Mutating a nanobody against an ABM domain-containing protein

The target, an ABM domain-containing protein or one domain of it: MFVICNRIPVAKGHEAEFERLFLERDDSQSQHPLKSFPGFIRNDILRPTREEPYVVLTYWDSKEDFEAWTNSESFREAHRGRGRSEIFAGHPNLEIHEVIKSVVRA

The starting binder, a nanobody (VHH) of 115 residues: QVQLQESGGGLVQAGGSLRLSCAASGSNFRVLQWTWYRQAPGKQREWVATMEPGGYTIYASSVEGRFTLSRDNAKNTVYLQMNSLKPEDTAVYYCNLQTWDGDYWGQGTQVTVSS

Predicted complex (target, then binder):
């Protein structure tokens, strides 16, 4: 299992706009593009509690499954109209980790 | 191993345009992310624009609306179209490529915008 971690620096004062762009795409009102994609496991959007960037975590069965998604029309549809501009304080930083241990509540 | 070749820099008058290219060569690499940075003499390196996986683009506010990223996947090449250039855009422009197996940098191409 792999996790794709995208660290997104959001400009001070633009947090609400960023969250509106990412949180207002409600899965209950429209089909979430990831839910049916092969190898997708989970997506979390993390709000910083201090000066850290926002973090988007996406969990996949394999690196190949993530790569297939990024090359898909489903990916392009999910990212159409995602803003340019002053909401970002810097470039997103993409990190890839293999999950070697998980503990979940029953 | 991946090598990057930047090109398209030069001297241009304010209000003009340039198109930078960054071509990646090598075997069995898979692109994750392209980023352009720039560095003016005596200043810190500054982010310009990023192409995320799948072709989604984001820009620094100082260049948004004037610069456009695009790519040619068949040639493993990213382009930076720079329009309405200003003297403040004068810098060495660097291409960075993140792949599944490593990060790579070009040697830079000089852009000089005269007033």
């Amino acid at each position: 299992m792999f996790v794709i971690c995208n660290r997104i620096p959001v400009a001070k004062g633009h947090e609400a706009e960023f969250e509106r762009l990412f949180l207002e795409r409600d899965d209950s009102q429209s089909q979430h593009p990831l839910k049916s994609f092969p190898g997708f496991i989970r997506n979390d959007i993390l709000r910083p509690t201090r000066e850290e960037p926002y973090v988007v975590l996406t969990y996949w069965d394999s690196k190949e499954d993530f790569e297939a998604w990024t090359n898909s029309e489903s990916f392009r549809e999910a990212h159409r109209g995602r803003g340019r501009s002053e909401i970002f304080a810097g470039h997103p930083n993409l990190e890839i980790h293999e999950v070697i241990k998980s503990v979940v509540r029953a | 191993q991946v090598q990057l070749q930047e090109s398209g820099g030069g001297l241009v008058q304010a209000g003009g345009s340039l198109r930078l290219s960054c071509a990646a060569s090598g075997s069995n690499f898979r692109v994750l992310q392209w980023t352009w940075y720039r560095q003016a003499p005596g200043k810190q390196r500054e982010w310009v624009a990023t192409m995320e996986p799948g072709g989604y683009t984001i820009y620094a506010s100082s260049v948004e609306g004037r610069f456009t990223l695009s790519r040619d996947n068949a040639k493993n090449t990213v382009y930076l179209q720079m329009n309405s250039l200003k003297p403040e855009d004068t810098a060495v422009y660097y291409c960075n490529l993140q792949t599944w197996d490593g990060d790579y940098w070009g040697q830079g191409t000089q852009v000089t915008v005269s007033s």

The site spans helices, a strand and a loop of the target. Binder R30 and W100 meet the helix bearing K63 and E67, while binder Q33 and Q98 hydrogen bond to the target backbone at P92 and L94. Framework residues Y37 and W47 rest against target H91 in the loop, and CDR2 reaches target T70, H79 and F88. Numbering is sequential along each chain, not by an antibody scheme. All structures and outcomes here come from a prediction model, not from experiments.

The first mutant carries E52Q in CDR2, and the modelled interaction gets stronger than in the starting design. Glutamine keeps the glutamate's contact with target P92 and adds a hydrogen bond to target N6. A neutral amide probably suits the nonpolar proline ring better than a charge does. This mutant becomes the baseline, the design on which further mutations are made and judged.

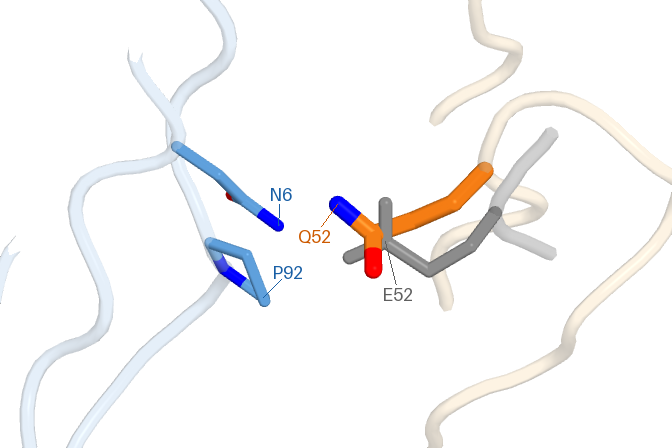
E52Q beside target N6 and P92, with the old side chain gray, the new one orange and target residues blue. Here and below, any dashes link polar atoms that lie close in one sampled model; the description keeps to bonds found in a majority of the models.

W100Y, in CDR3, leaves computed binding about the same. Tyrosine still covers target K63, F66, E67 and I96, though it misses I4 and trades a hydrogen bond to E67 for one from its backbone to K63. Binder D101 gains a salt bridge to K63, while binder Q52 loses its bond to N6. The smaller ring seems an adequate substitute, but the baseline keeps tryptophan.

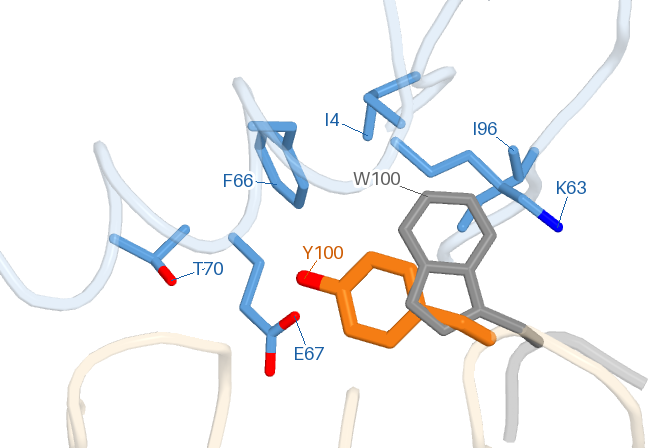
W100Y among target I4, K63, F66, E67, T70 and I96.

With L32G and Y56F together, computed binding goes down. Phenylalanine preserves the contacts with target H79 and R82, whereas glycine in CDR1 has no side chain to lay against target I96. Binder R30 also loses its salt bridges. The missing leucine is the likelier cause, although the pair does not separate the two.

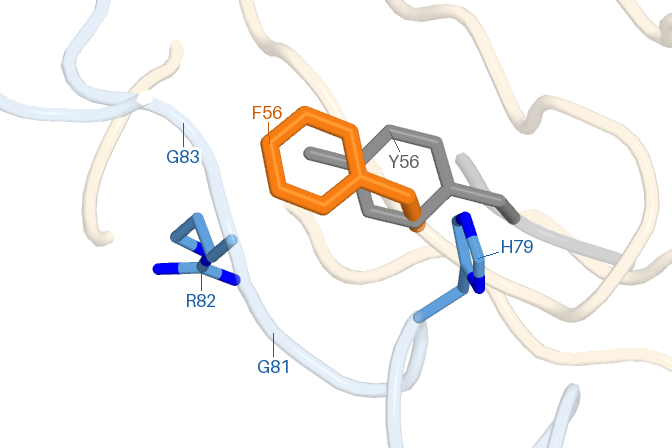
Y56F near target H79, R82 and G83.

R30N with G54L makes the modelled interaction far weaker. Asparagine touches target E67 but cannot replace arginine's salt bridges to target E64 and E67. Leucine, replacing a glycine that only grazes target T70 and F75, meets target T58 as the binder shifts position. Lost charge and added bulk may both contribute.

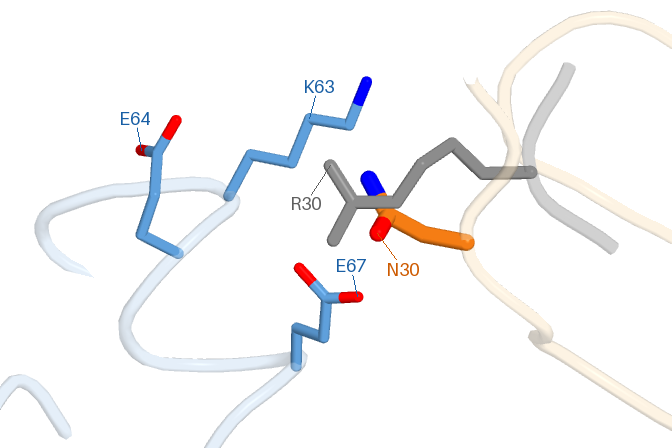
R30N facing target K63, E64 and E67.

The W100L mutant is inferior by the score. Leucine retains contact with target E67 and bonds to K63 through its backbone, but gives up I4, F66 and I96. Since tyrosine is tolerated here, this patch appears to need the breadth of an aromatic ring, and hydrophobicity alone is not enough.

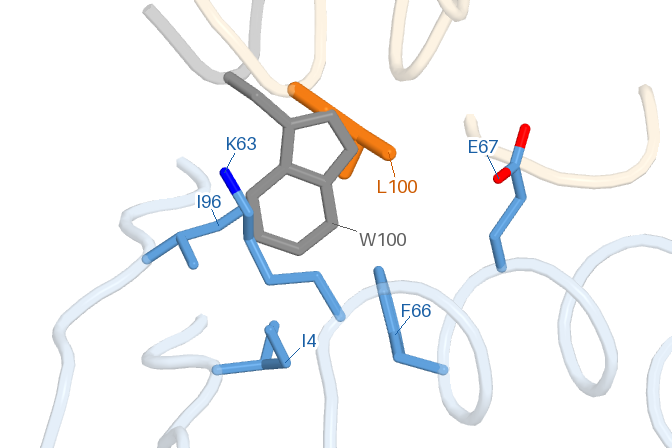
W100L with target I4, K63, F66, E67 and I96.

Next come G54A and I58Q, and computed binding drops sharply. The model cannot place this binder reliably, so there are no new contacts to interpret. In the baseline, I58 lies against target F88 and P92, a nonpolar surface that would suit an amide poorly. Alanine might also disturb the CDR2 turn, as glycine permits backbone angles that other residues resist.

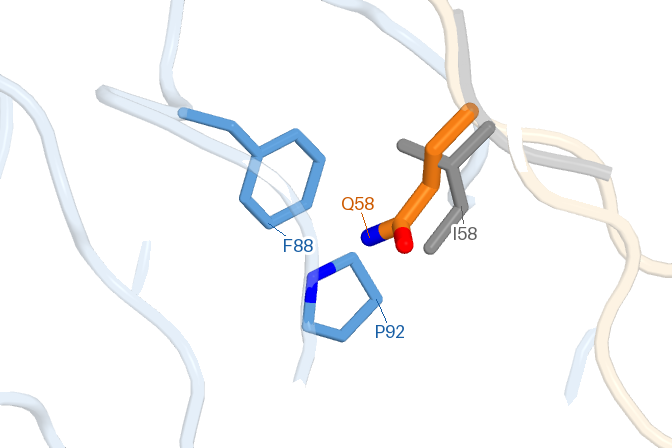
I58Q with target F88 and P92.

Y56S weakens the modelled interaction. Tyrosine leans on target H79 and R82, while the short serine finds no lasting partner. Nearby, binder Q52 lets go of target N6 and P92, and binder P53 of target F66. A larger side chain at 56 may help seat the rest of CDR2.

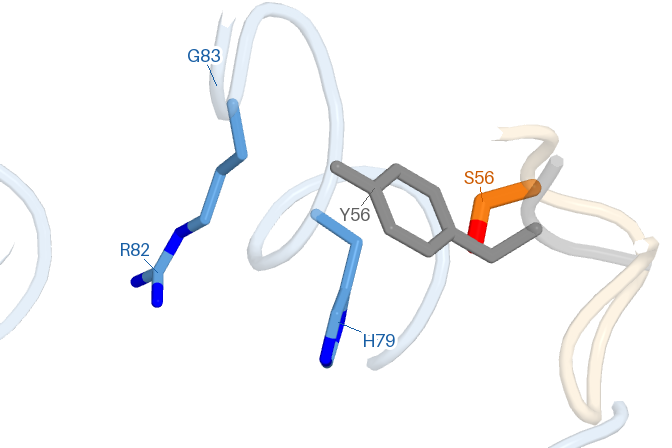
Y56S beside target H79, R82 and G83.

When Y56I is paired with Q98K, computed binding goes up. Isoleucine holds target H79 and exchanges R82 for F75, a natural partner for a branched hydrocarbon. In CDR3, lysine keeps the hydrogen bond to the backbone of target L94 and also settles against that residue. Either could account for the gain, and both enter the baseline.

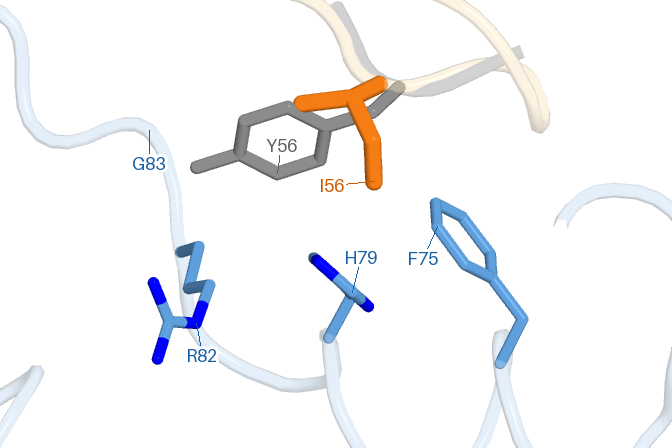
Y56I near target F75, H79 and R82.

The mutant combining Y59P and W100Y is superior by the score. Position 59 only brushes target S85, before and after. Y100 keeps target K63, I96 and the hydrogen bond to E67 but loses I4 and F66, and binder Q33 gains a bond to the backbone of target L94. The earlier neutral result for W100Y hints that proline helps, perhaps by stiffening the backbone, but that was on a different baseline. Both mutations are carried forward.

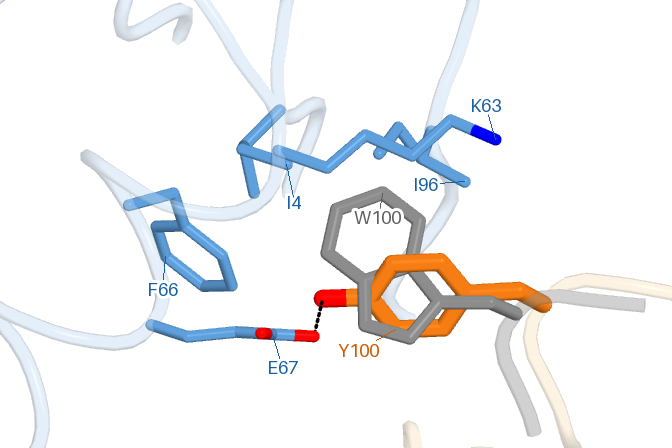
W100Y beside target I4, K63, F66, E67 and I96.

T57D plus P59L lowers computed binding. Aspartate hydrogen bonds to target H79, where threonine had no regular partner, and both new side chains touch target R82. However, the binder moves on the target, and binder P53 leaves target F66. New local contacts may not repay a disturbed fit elsewhere.

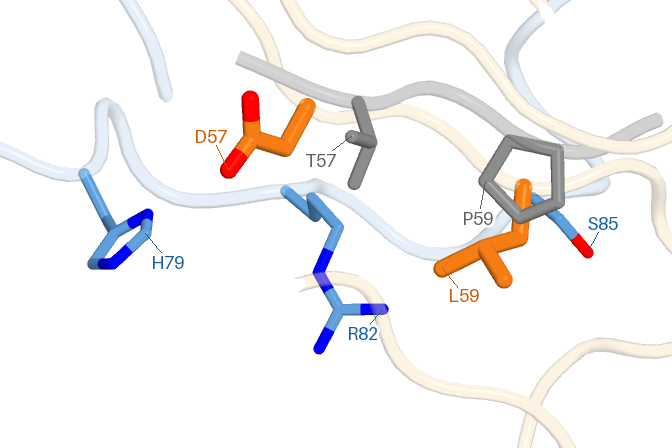
T57D and P59L with target H79, R82 and S85.

With T35Q and K98T, the modelled interaction gets much weaker. Glutamine at 35 largely loses the threonine's contact with target H91, and threonine at 98 makes neither of lysine's hydrogen bonds, to target N93 and the L94 backbone. Binder Q33 also loses its bonds to the target backbone. The pair seems to undo the polar network along the strand, though each mutation's share is unknown.

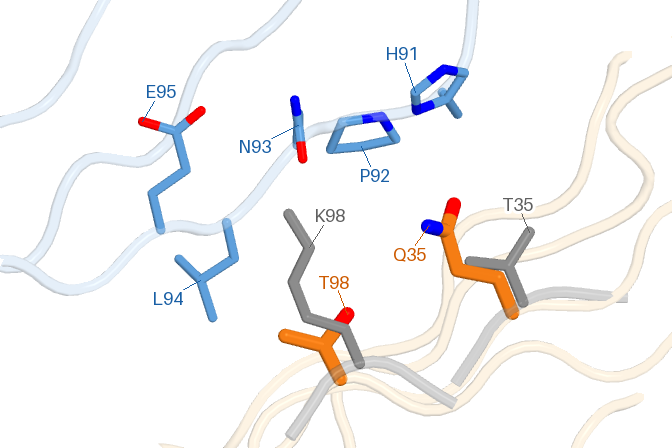
K98T and T35Q along target residues H91 to E95.

R30Y together with Q33E is inferior by the score. Tyrosine reaches target F66 and E67 and hydrogen bonds to T70, at the cost of arginine's salt bridges. Glutamate keeps a bond to the backbone of target L94 but loses the one to P92, possibly because its side chain, unlike glutamine's, cannot donate a hydrogen bond.

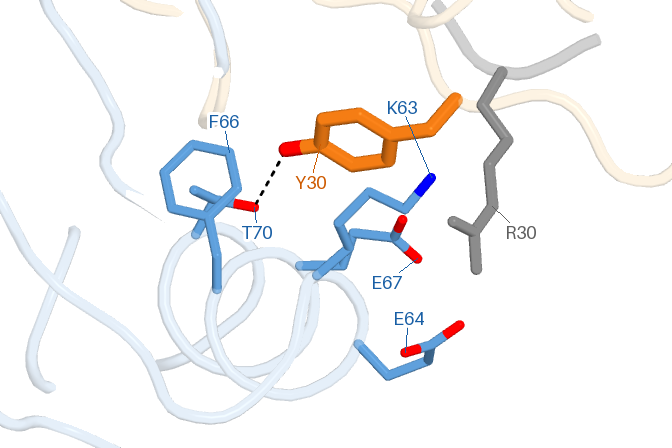
R30Y near target E64, F66, E67 and T70.

T57K alone makes no appreciable difference to computed binding. Neither threonine nor lysine engages the target consistently, which fits the flat result. The baseline stays as it is.

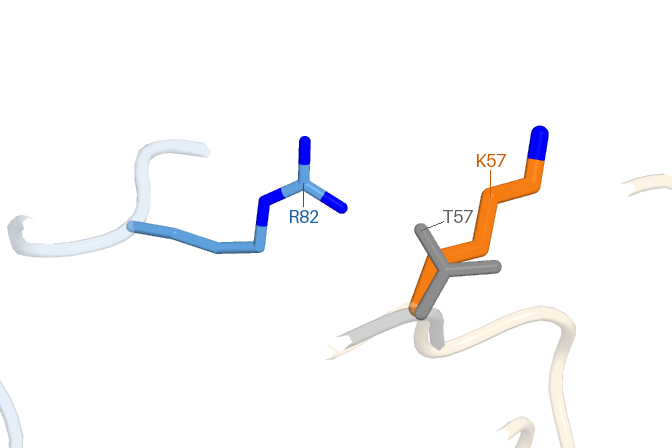
T57K and target R82.

After L32D, computed binding goes down. Leucine lies against target L94 and E95, whereas aspartate holds on to neither. A carboxylate is presumably a poor match for one neighbor that is nonpolar and another that is acidic. This single mutation supports the earlier suspicion that the leucine matters.

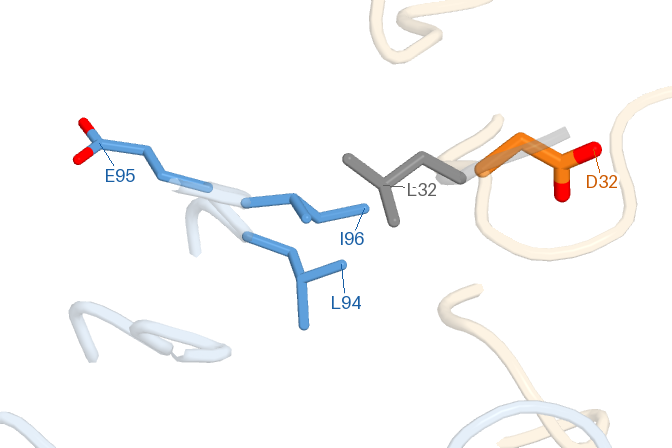
L32D beside target L94, E95 and I96.

Combining T50V with T57K strengthens the modelled interaction. Threonine at 50 only skims target H91 and P92, while the similarly sized valine sits against H91. K57 still has no regular partner, and the backbone of binder P59 gains a hydrogen bond to target S85. Because T57K alone is neutral on this same baseline, the gain probably comes from swapping a hydroxyl for a methyl at 50. Both mutations join the baseline.

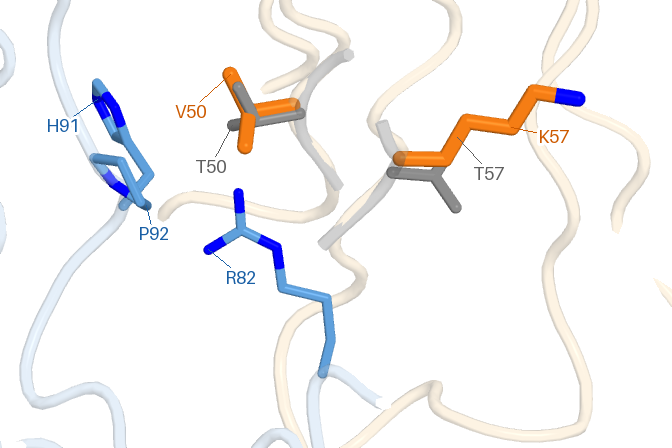
T50V and T57K with target R82, H91 and P92.

R30H with I56K gives a weaker modelled interaction. Histidine, mostly uncharged, touches target E67 without forming arginine's salt bridges. Lysine keeps target H79 but loses isoleucine's nonpolar contact with F75. Either loss could explain the decline.

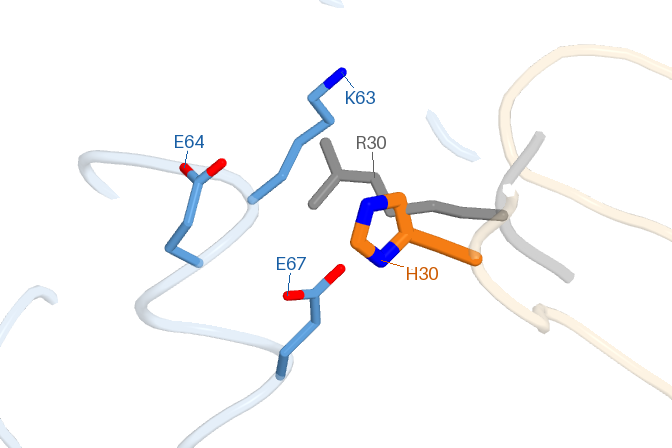
R30H facing target K63, E64 and E67.

Q52M and K98E together send computed binding far down. Methionine contacts target P92 and L94 but drops the hydrogen bond to N6. Glutamate loses lysine's bonds to target N93 and the L94 backbone, and binder Q33 loses its own bond to L94. The resemblance to the mutant containing K98T points toward position 98, although neither mutant isolates it.

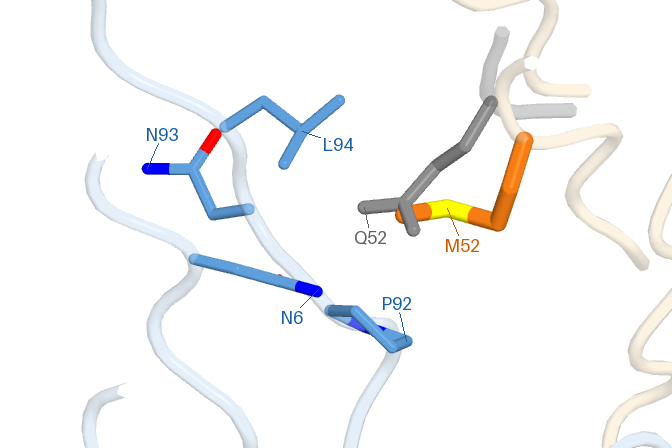
Q52M among target N6, P92, N93 and L94.

The best design carries T50V, E52Q, Y56I, T57K, Y59P, Q98K and W100Y, and its computed binding is far above that of the start, with a confidently predicted interface.

Its sequence: QVQLQESGGGLVQAGGSLRLSCAASGSNFRVLQWTWYRQAPGKQREWVAVMQPGGIKIPASSVEGRFTLSRDNAKNTVYLQMNSLKPEDTAVYYCNLKTYDGDYWGQGTQVTVSS

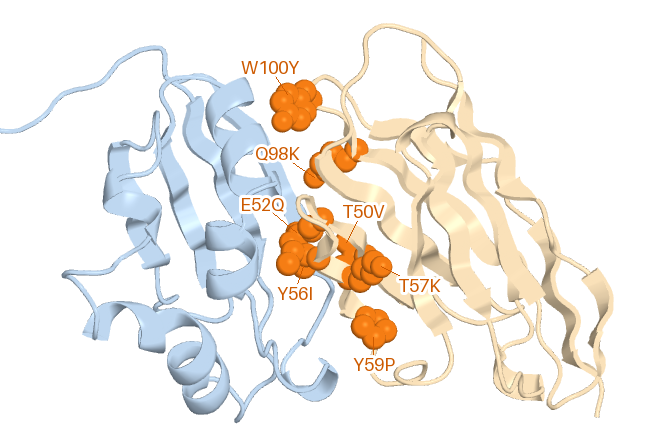
The final complex, with the target pale blue, the binder pale orange and side chains that differ from the start as orange spheres.

The predictions favor a binder that hydrogen bonds along target P92 to L94 and surrounds those bonds with nonpolar contacts. Binder Q33 and K98 supply the bonds, so long side chains with donor groups seem preferred there, along with a neutral amide at 52 near target N6. The nonpolar support comes from binder L32 on target L94, V50 with Y37 and W47 on target H91, I56 on target F75 and H79, and I58 on target F88 and P92. At the helix, the models favor arginine at binder position 30, facing target E64 and E67, and an aromatic ring at 100, either tryptophan or tyrosine.

Single mutations argue against aspartate at binder position 32, serine at 56 and leucine at 100. Less directly, paired mutations argue against removing the charge at 30, enlarging G54, making 58 polar, or placing a short or acidic residue at 98. In these models, a new contact is seldom worth the loss of the helix salt bridges or the hydrogen bonds along the strand.